How do you grip a patch of protein that is both positively charged and greasy? This site on acetone carboxylase mixes arginines and a lysine with aromatic rings and stretches of loop, so a binder faces two kinds of chemistry side by side. Our candidate is an 80-residue helical minibinder.

Target sequence: MTAPVCSRAGCRDAATWLVRWRNPRIHSADRRKVWSACDAHVGYLRDYLAARDFPVEVVAYESGVAS

Starting binder: SNLSARQVARLVRRVARATRRVIRRYPGDIDRIYEEADRAGDRLMRRFARRHGASAGEIRFLDIVVDDVIVRNVRAYLRQ

Predicted structure:
């Protein structure tokens, strides 16, 4: 399984970060959705979610973990 | 591959129907309705994304769309 690709539209770079977030209107405190991000776009994706007042955290992508 | 507007509209309709089904199952339990609709919508979106080869960027877009569809349907129920 290859590393996930950055979630910015049109980006093909490998992700080095995970952007973990939830929409508090609909998601319980335990629920997180995850977007993958490269170094160039992690800030953009985090800011997009933060502007909507969604809880968001950025964590390093850890390759090799199976679901 | 690129998702078409018609394909996305079909996903929207499926998520809306699933949300309404959850509402009927848990009448008045709004927290449970959101939790179960989110689970159902996520399953529908991920199956759809696999079927159509959606990119990571398209999946990001669909995450937002699915949440909006769920909120719209629960809000419509609450106004009744």
């Amino acid at each position: 399984m290859t590393a996930p690709v950055c979630s910015r539209a049109g980006c093909r770079d490998a992700a080095t970060w995970l952007v973990r977030w939830r929409n508090p209107r609909i998601h319980s405190a335990d629920r997180r959705k995850v977007w993958s991000a490269c170094d160039a776009h992690v800030g953009y994706l985090r800011d997009y979610l933060a502007a909507r007042d969604f809880p968001v955290e950025v964590v390093a992508y850890e390759s090799g973990v199976a679901s | 591959s690129n998702l078409s507007a018609r394909q996305v509209a079909r996903l929207v309709r499926r998520v809306a129907r699933a949300t309404r089904r959850v509402i009927r199952r848990y009448p008045g339990d709004i927290d449970r309705i959101y939790e179960e609709a989110d689970r159902a919508g996520d399953r529908l979106m991920r199956r759809f994304a696999r079927r159509h080869g959606a990119s990571a960027g398209e999946i990001r877009f669909l995450d937002i769309v699915v949440d909006d569809v769920i909120v719209r349907n629960v809000r419509a129920y609450l106004r009744q």

All structures and binding effects here are model predictions, and experiments might disagree. Each design mutates the running best and is compared with it.

## Design 1: D63S

Q: Should I expect D63S to leave binding intact, or change it?

A: Change it, much for the worse, by prediction. D63, on the binder's third helix, forms a salt bridge with target K33, hydrogen-bonds to W35 and lies against W21. Serine is shorter and uncharged, so it probably cannot do those jobs, and the model finds no convincing complex.

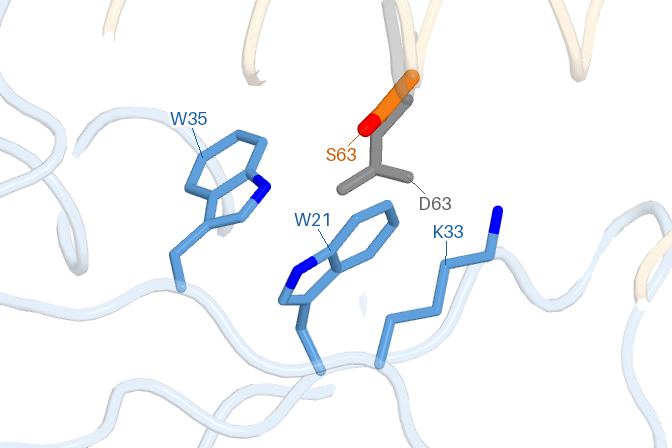
D63S beside target W21, K33 and W35, with the old side chain gray, the new one orange and target residues blue. The close-ups each come from a single predicted structure, whose polar contacts are dashed; the text goes by what most predictions agree on, which may be fewer bonds.

## Design 2: Y34S, E35R, G57N, D63N

Q: Is this variant a weaker or stronger partner for the target?

A: Much weaker, the prediction suggests, with no reliable placement. The binder gives up the Y34 ring that rests on target I26, along with the charge at 63. E35 and G57 only graze the target. Blame cannot be pinned on one mutation.

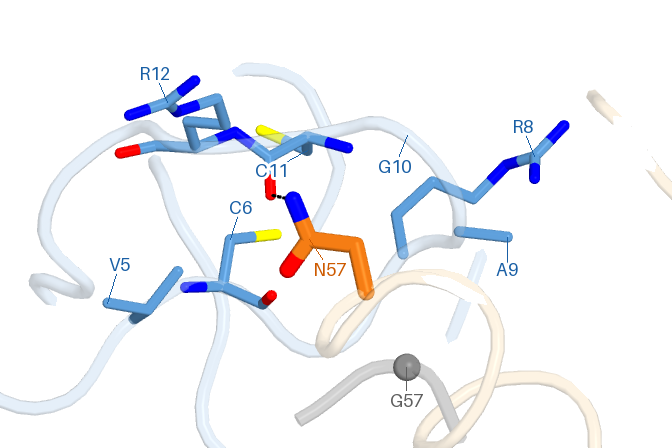
G57N near target V5, C6, R8 and A9.

## Design 3: G57A, R60Q, D67T, R75E

Q: Suppose these mutations were present. Would this become a poorer binder?

A: Yes, a far poorer one in the model, which cannot dock it confidently. R75E removes a positive charge near target R25, which looks helpful on paper. But the binder also loses D67's salt bridge to target K33 and replaces R60, which touches target S7, W35 and L45. The effects cannot be separated.

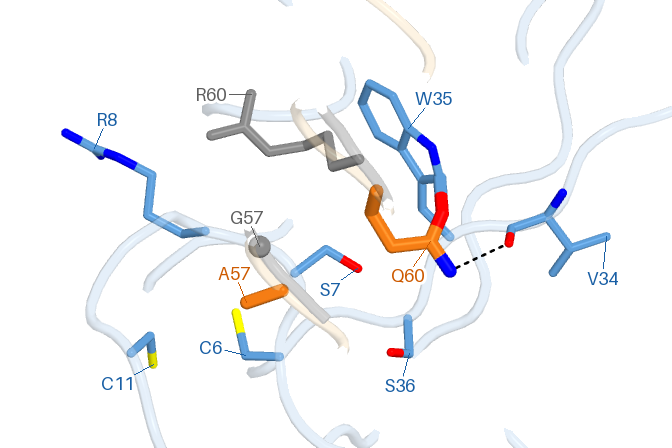
R60Q and G57A near target S7, R8 and W35.

## Design 4: D42E, A56S, G57S, D63S

Q: If these mutations were made, would you call the result stronger or weaker?

A: Far weaker, as computed, and without a dependable binding position. D63S was damaging alone and could explain this. Lengthening binder D42, which pairs with target R31, and adding serines at the interface's edge bring no rescue.

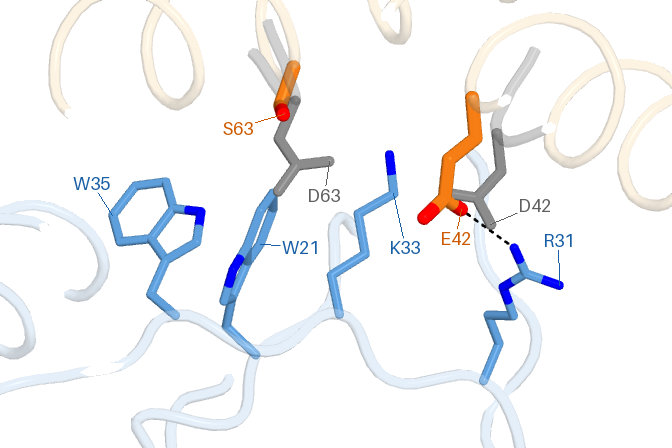
D63S and D42E with target W21, R31, K33 and W35.

## Design 5: D42N, G57A, D63E, R75Q

Q: Hypothetically, would these mutations make binding worse or better?

A: Much worse, the model says, and no trustworthy complex emerges. Glutamate keeps the charge at 63 but may be too long to fit by target K33 and W35. However, D42N also removes the charge that pairs with target R31, so length is only one suspect.

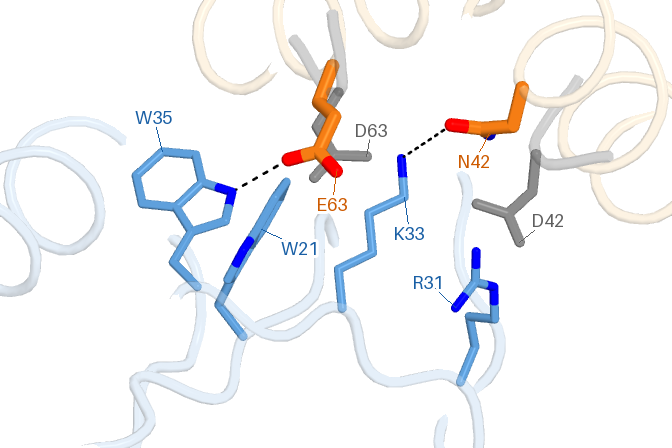
D63E and D42N with target W21, R31, K33 and W35.

## Design 6: R60P

Q: Is binding enhanced by R60P?

A: Yes, greatly, according to the prediction. Proline, early in the third helix, stays against target S7 and W35 while giving up arginine's hydrogen bond to the S7 backbone and its contact with L45. Elsewhere, binder D38 gains a salt bridge to target K33, A56 settles on V5, and D67 hydrogen-bonds to N23, though D63 packs less against K33.

Swapping a long, positive side chain for a compact ring plausibly lets the binder seat better on this positive surface. R60P joins the running best.

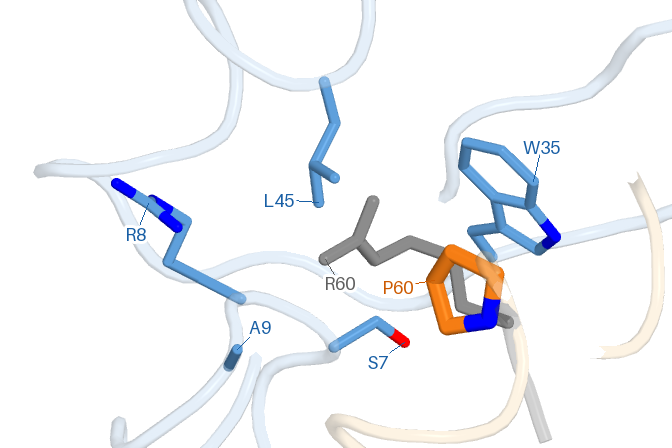
R60P beside target S7, W35 and L45.

## Design 7: D67N

Q: Should I expect D67N to preserve binding, or change it?

A: Change it, for the worse, in the model. Asparagine keeps the hydrogen bond to target N23 and the contact with I26, but cannot form a salt bridge with K33. Binder D42 also replaces D38 as a partner for that lysine. The lost charge is the likely cost in this setting, and D67 stays.

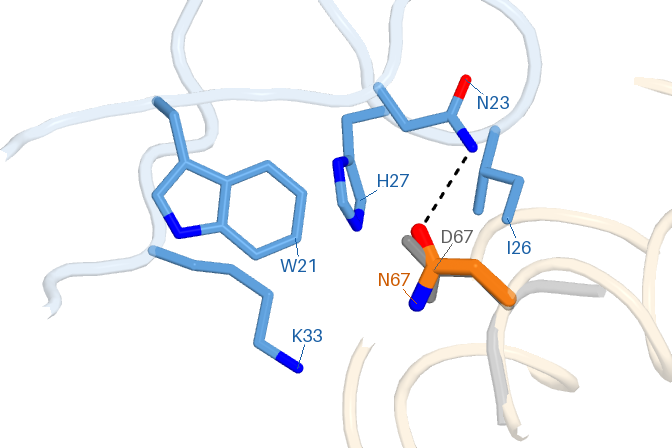
D67N among target N23, I26 and K33.

## Design 8: G57Y

Q: Is the G57Y variant a weaker or stronger partner?

A: Far weaker, it appears from the prediction. Binder G57 skims the target loop from C6 to A9. With tyrosine there is no credible docking, probably because a large ring has no room where glycine has only a hydrogen.

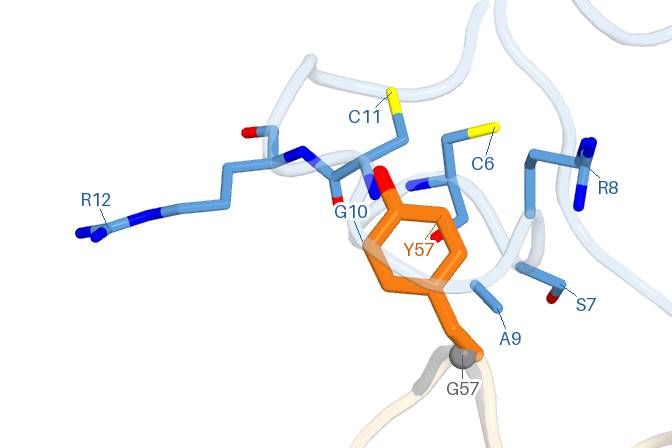
G57Y laid onto the earlier design's pose, beside target C6, S7, R8 and A9.

## Design 9: I64M

Q: Suppose I64M were present. Would this become a poorer binder?

A: No, it is predicted to be a better one. I64, on the third helix, lies against target W35, Y48 and R52. Methionine keeps those neighbours and also reaches W21 and F54. Its longer, flexible chain seems to fill this aromatic patch more fully than branched isoleucine. I64M joins the running best.

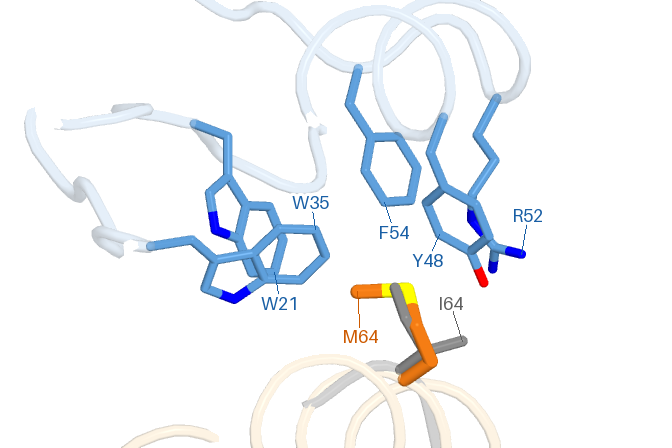
I64M among target W21, W35, Y48, R52 and F54.

## Design 10: F48A, P60R, M64G, V65A

Q: With these mutations, would you call the result stronger or weaker?

A: Much weaker, by prediction, with no well-defined complex. P60R reverses an earlier gain, and M64G strips away the side chain facing the target's aromatics. Binder F48 and V65 make no lasting target contact, though shrinking them might loosen the fold.

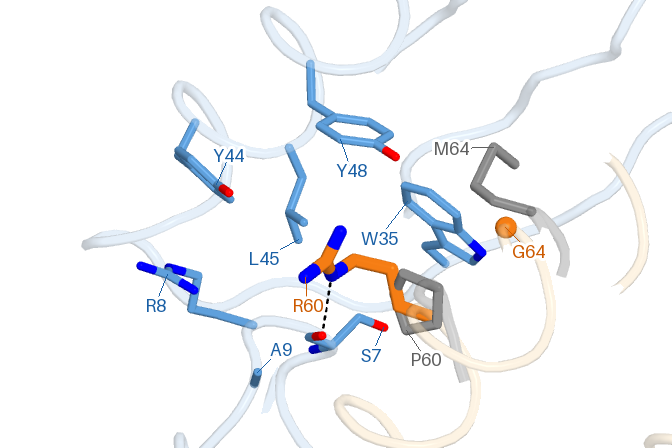
P60R and M64G near target S7, W35 and Y48.

## Design 11: F61S

Q: Hypothetically, would F61S make binding worse or better?

A: Neither, as modelled. Although position 61 is on the third helix, neither residue engages the target consistently. The running best stands.

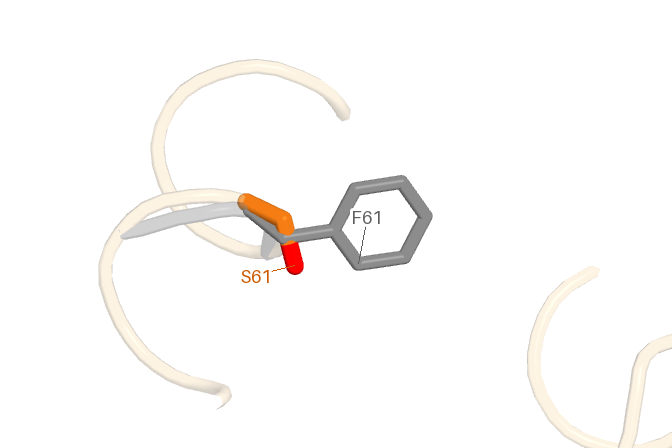
F61S, with no target residue close enough to draw.

## Design 12: V12A

Q: Is binding enhanced by V12A?

A: No, predicted binding is essentially unaltered. This first-helix position is off the interface with either side chain, and the mutation is not kept.

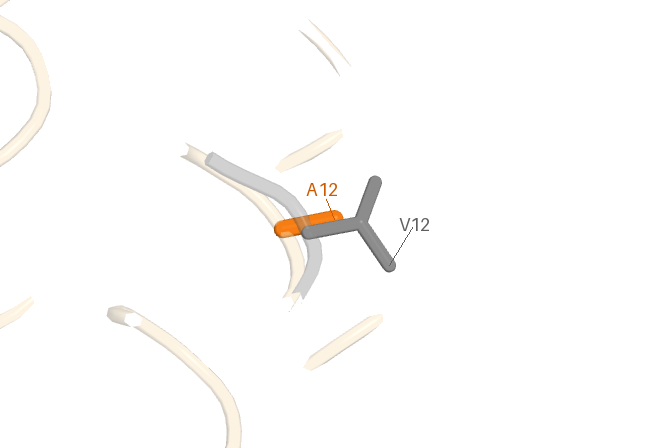
V12A, with no target residue near enough to show.

## Design 13: S1G, Q7R, V22A, R72A

Q: Should I expect these mutations to leave binding intact?

A: Yes, the model leaves it about intact. None of these binder positions holds a steady target contact, before or after. None of the mutations is carried forward.

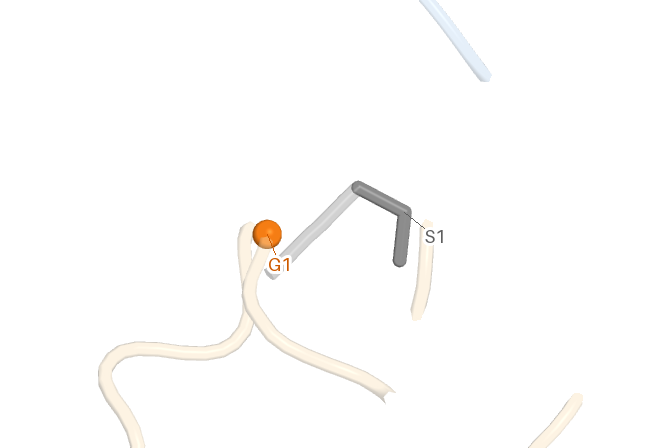
S1G, with no target residue within drawing range.

## Design 14: D38E

Q: Is the D38E variant a weaker or stronger partner?

A: Apparently neither, in the prediction. On the second helix, glutamate keeps the salt bridges to target R31 and K33 and still touches H27, but loses the H27 hydrogen bond and I26 contact. Binder D42 takes over from D67 at K33, and V71 slips off I26. Retaining the charge may be what matters here. D38 stays.

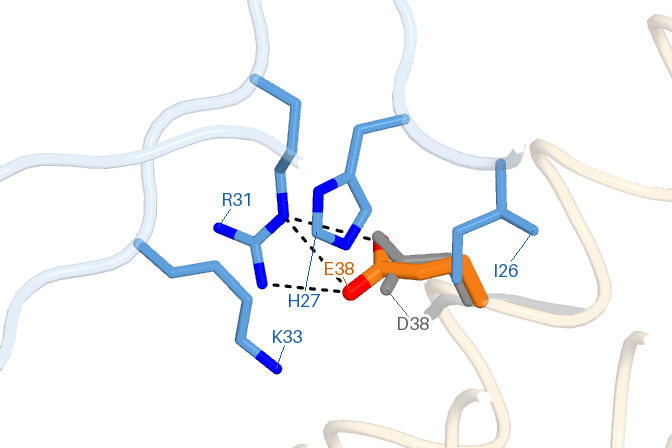
D38E with target I26, H27, R31 and K33.

## Design 15: Y34H

Q: Suppose Y34H were present. Would this become a poorer binder?

A: No, it is expected to be about as good. Histidine rests on target I26 as tyrosine does, while binder I70 gains contact with I26 and D38 loses it. Either ring seems adequate, and Y34 stays.

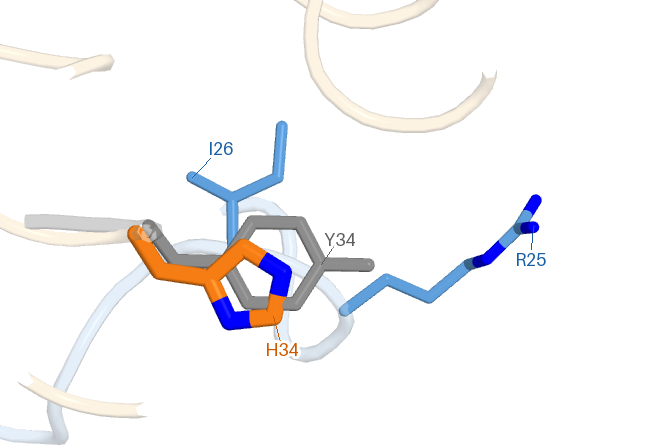
Y34H beside target R25 and I26.

## Design 16: S1P, D31R, F61S, D67N

Q: If these mutations were made, would you call the result stronger or weaker?

A: Stronger, as predicted. The binder's new R31, on the second helix, hydrogen-bonds to the backbone of target I26, where aspartate had no steady contact. P1 and S61 stay off the interface. N67 again keeps its contacts with target N23 and I26 but loses the K33 salt bridge, and binder D42 replaces D38 at that lysine.

Earlier, D67N alone hurt and F61S alone was neutral, so D31R is a plausible source of the gain, though it is never tested alone. All four mutations are kept.

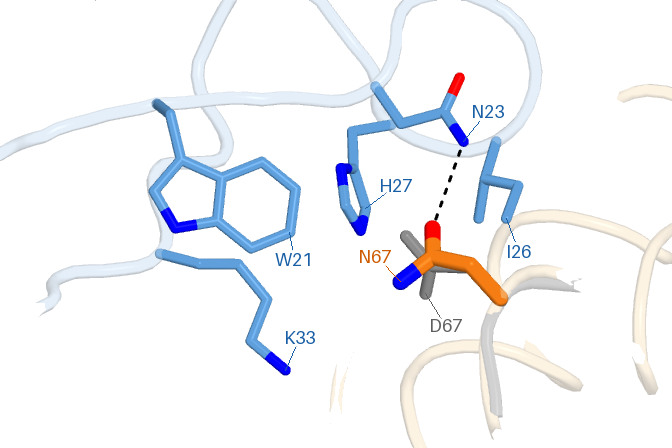
D67N among target N23, I26, H27 and K33.

## What this target wants

Design 16 is the overall best, with a confidently modelled interface and far better predicted binding than the start. It carries S1P, D31R, R60P, F61S, I64M and D67N.

Final binder: PNLSARQVARLVRRVARATRRVIRRYPGDIRRIYEEADRAGDRLMRRFARRHGASAGEIPSLDMVVNDVIVRNVRAYLRQ

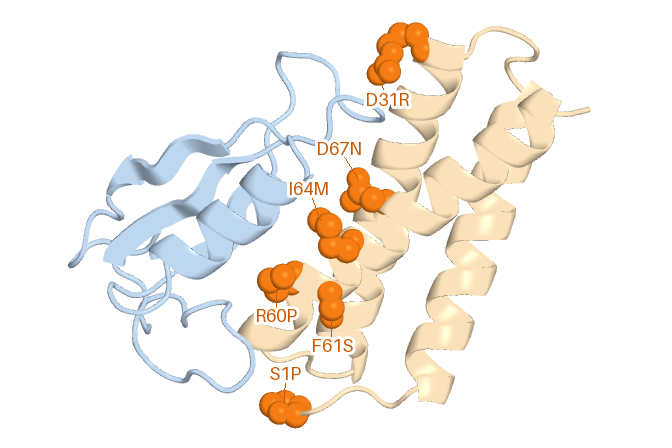
The final complex, with the target pale blue, the binder pale orange and side chains that differ from the start as orange spheres.

The predictions favor acidic side chains facing the target's R31 and K33: aspartate at binder positions 63 and 42, and either acid at 38. They favor methionine at 64 against the target's aromatic patch and compact proline at 60 beside S7 and W35.

Along the target loop around I26, the best design offers a ring at 34, a hydrogen-bonding side chain at 67, valine at 71 and, more tentatively, arginine at 31.

Avoid bulk at binder position 57, arginine at 60 and replacing D63. Removing the charge at 67 is predicted to cost binding when done alone, so it is worth considering only alongside other changes.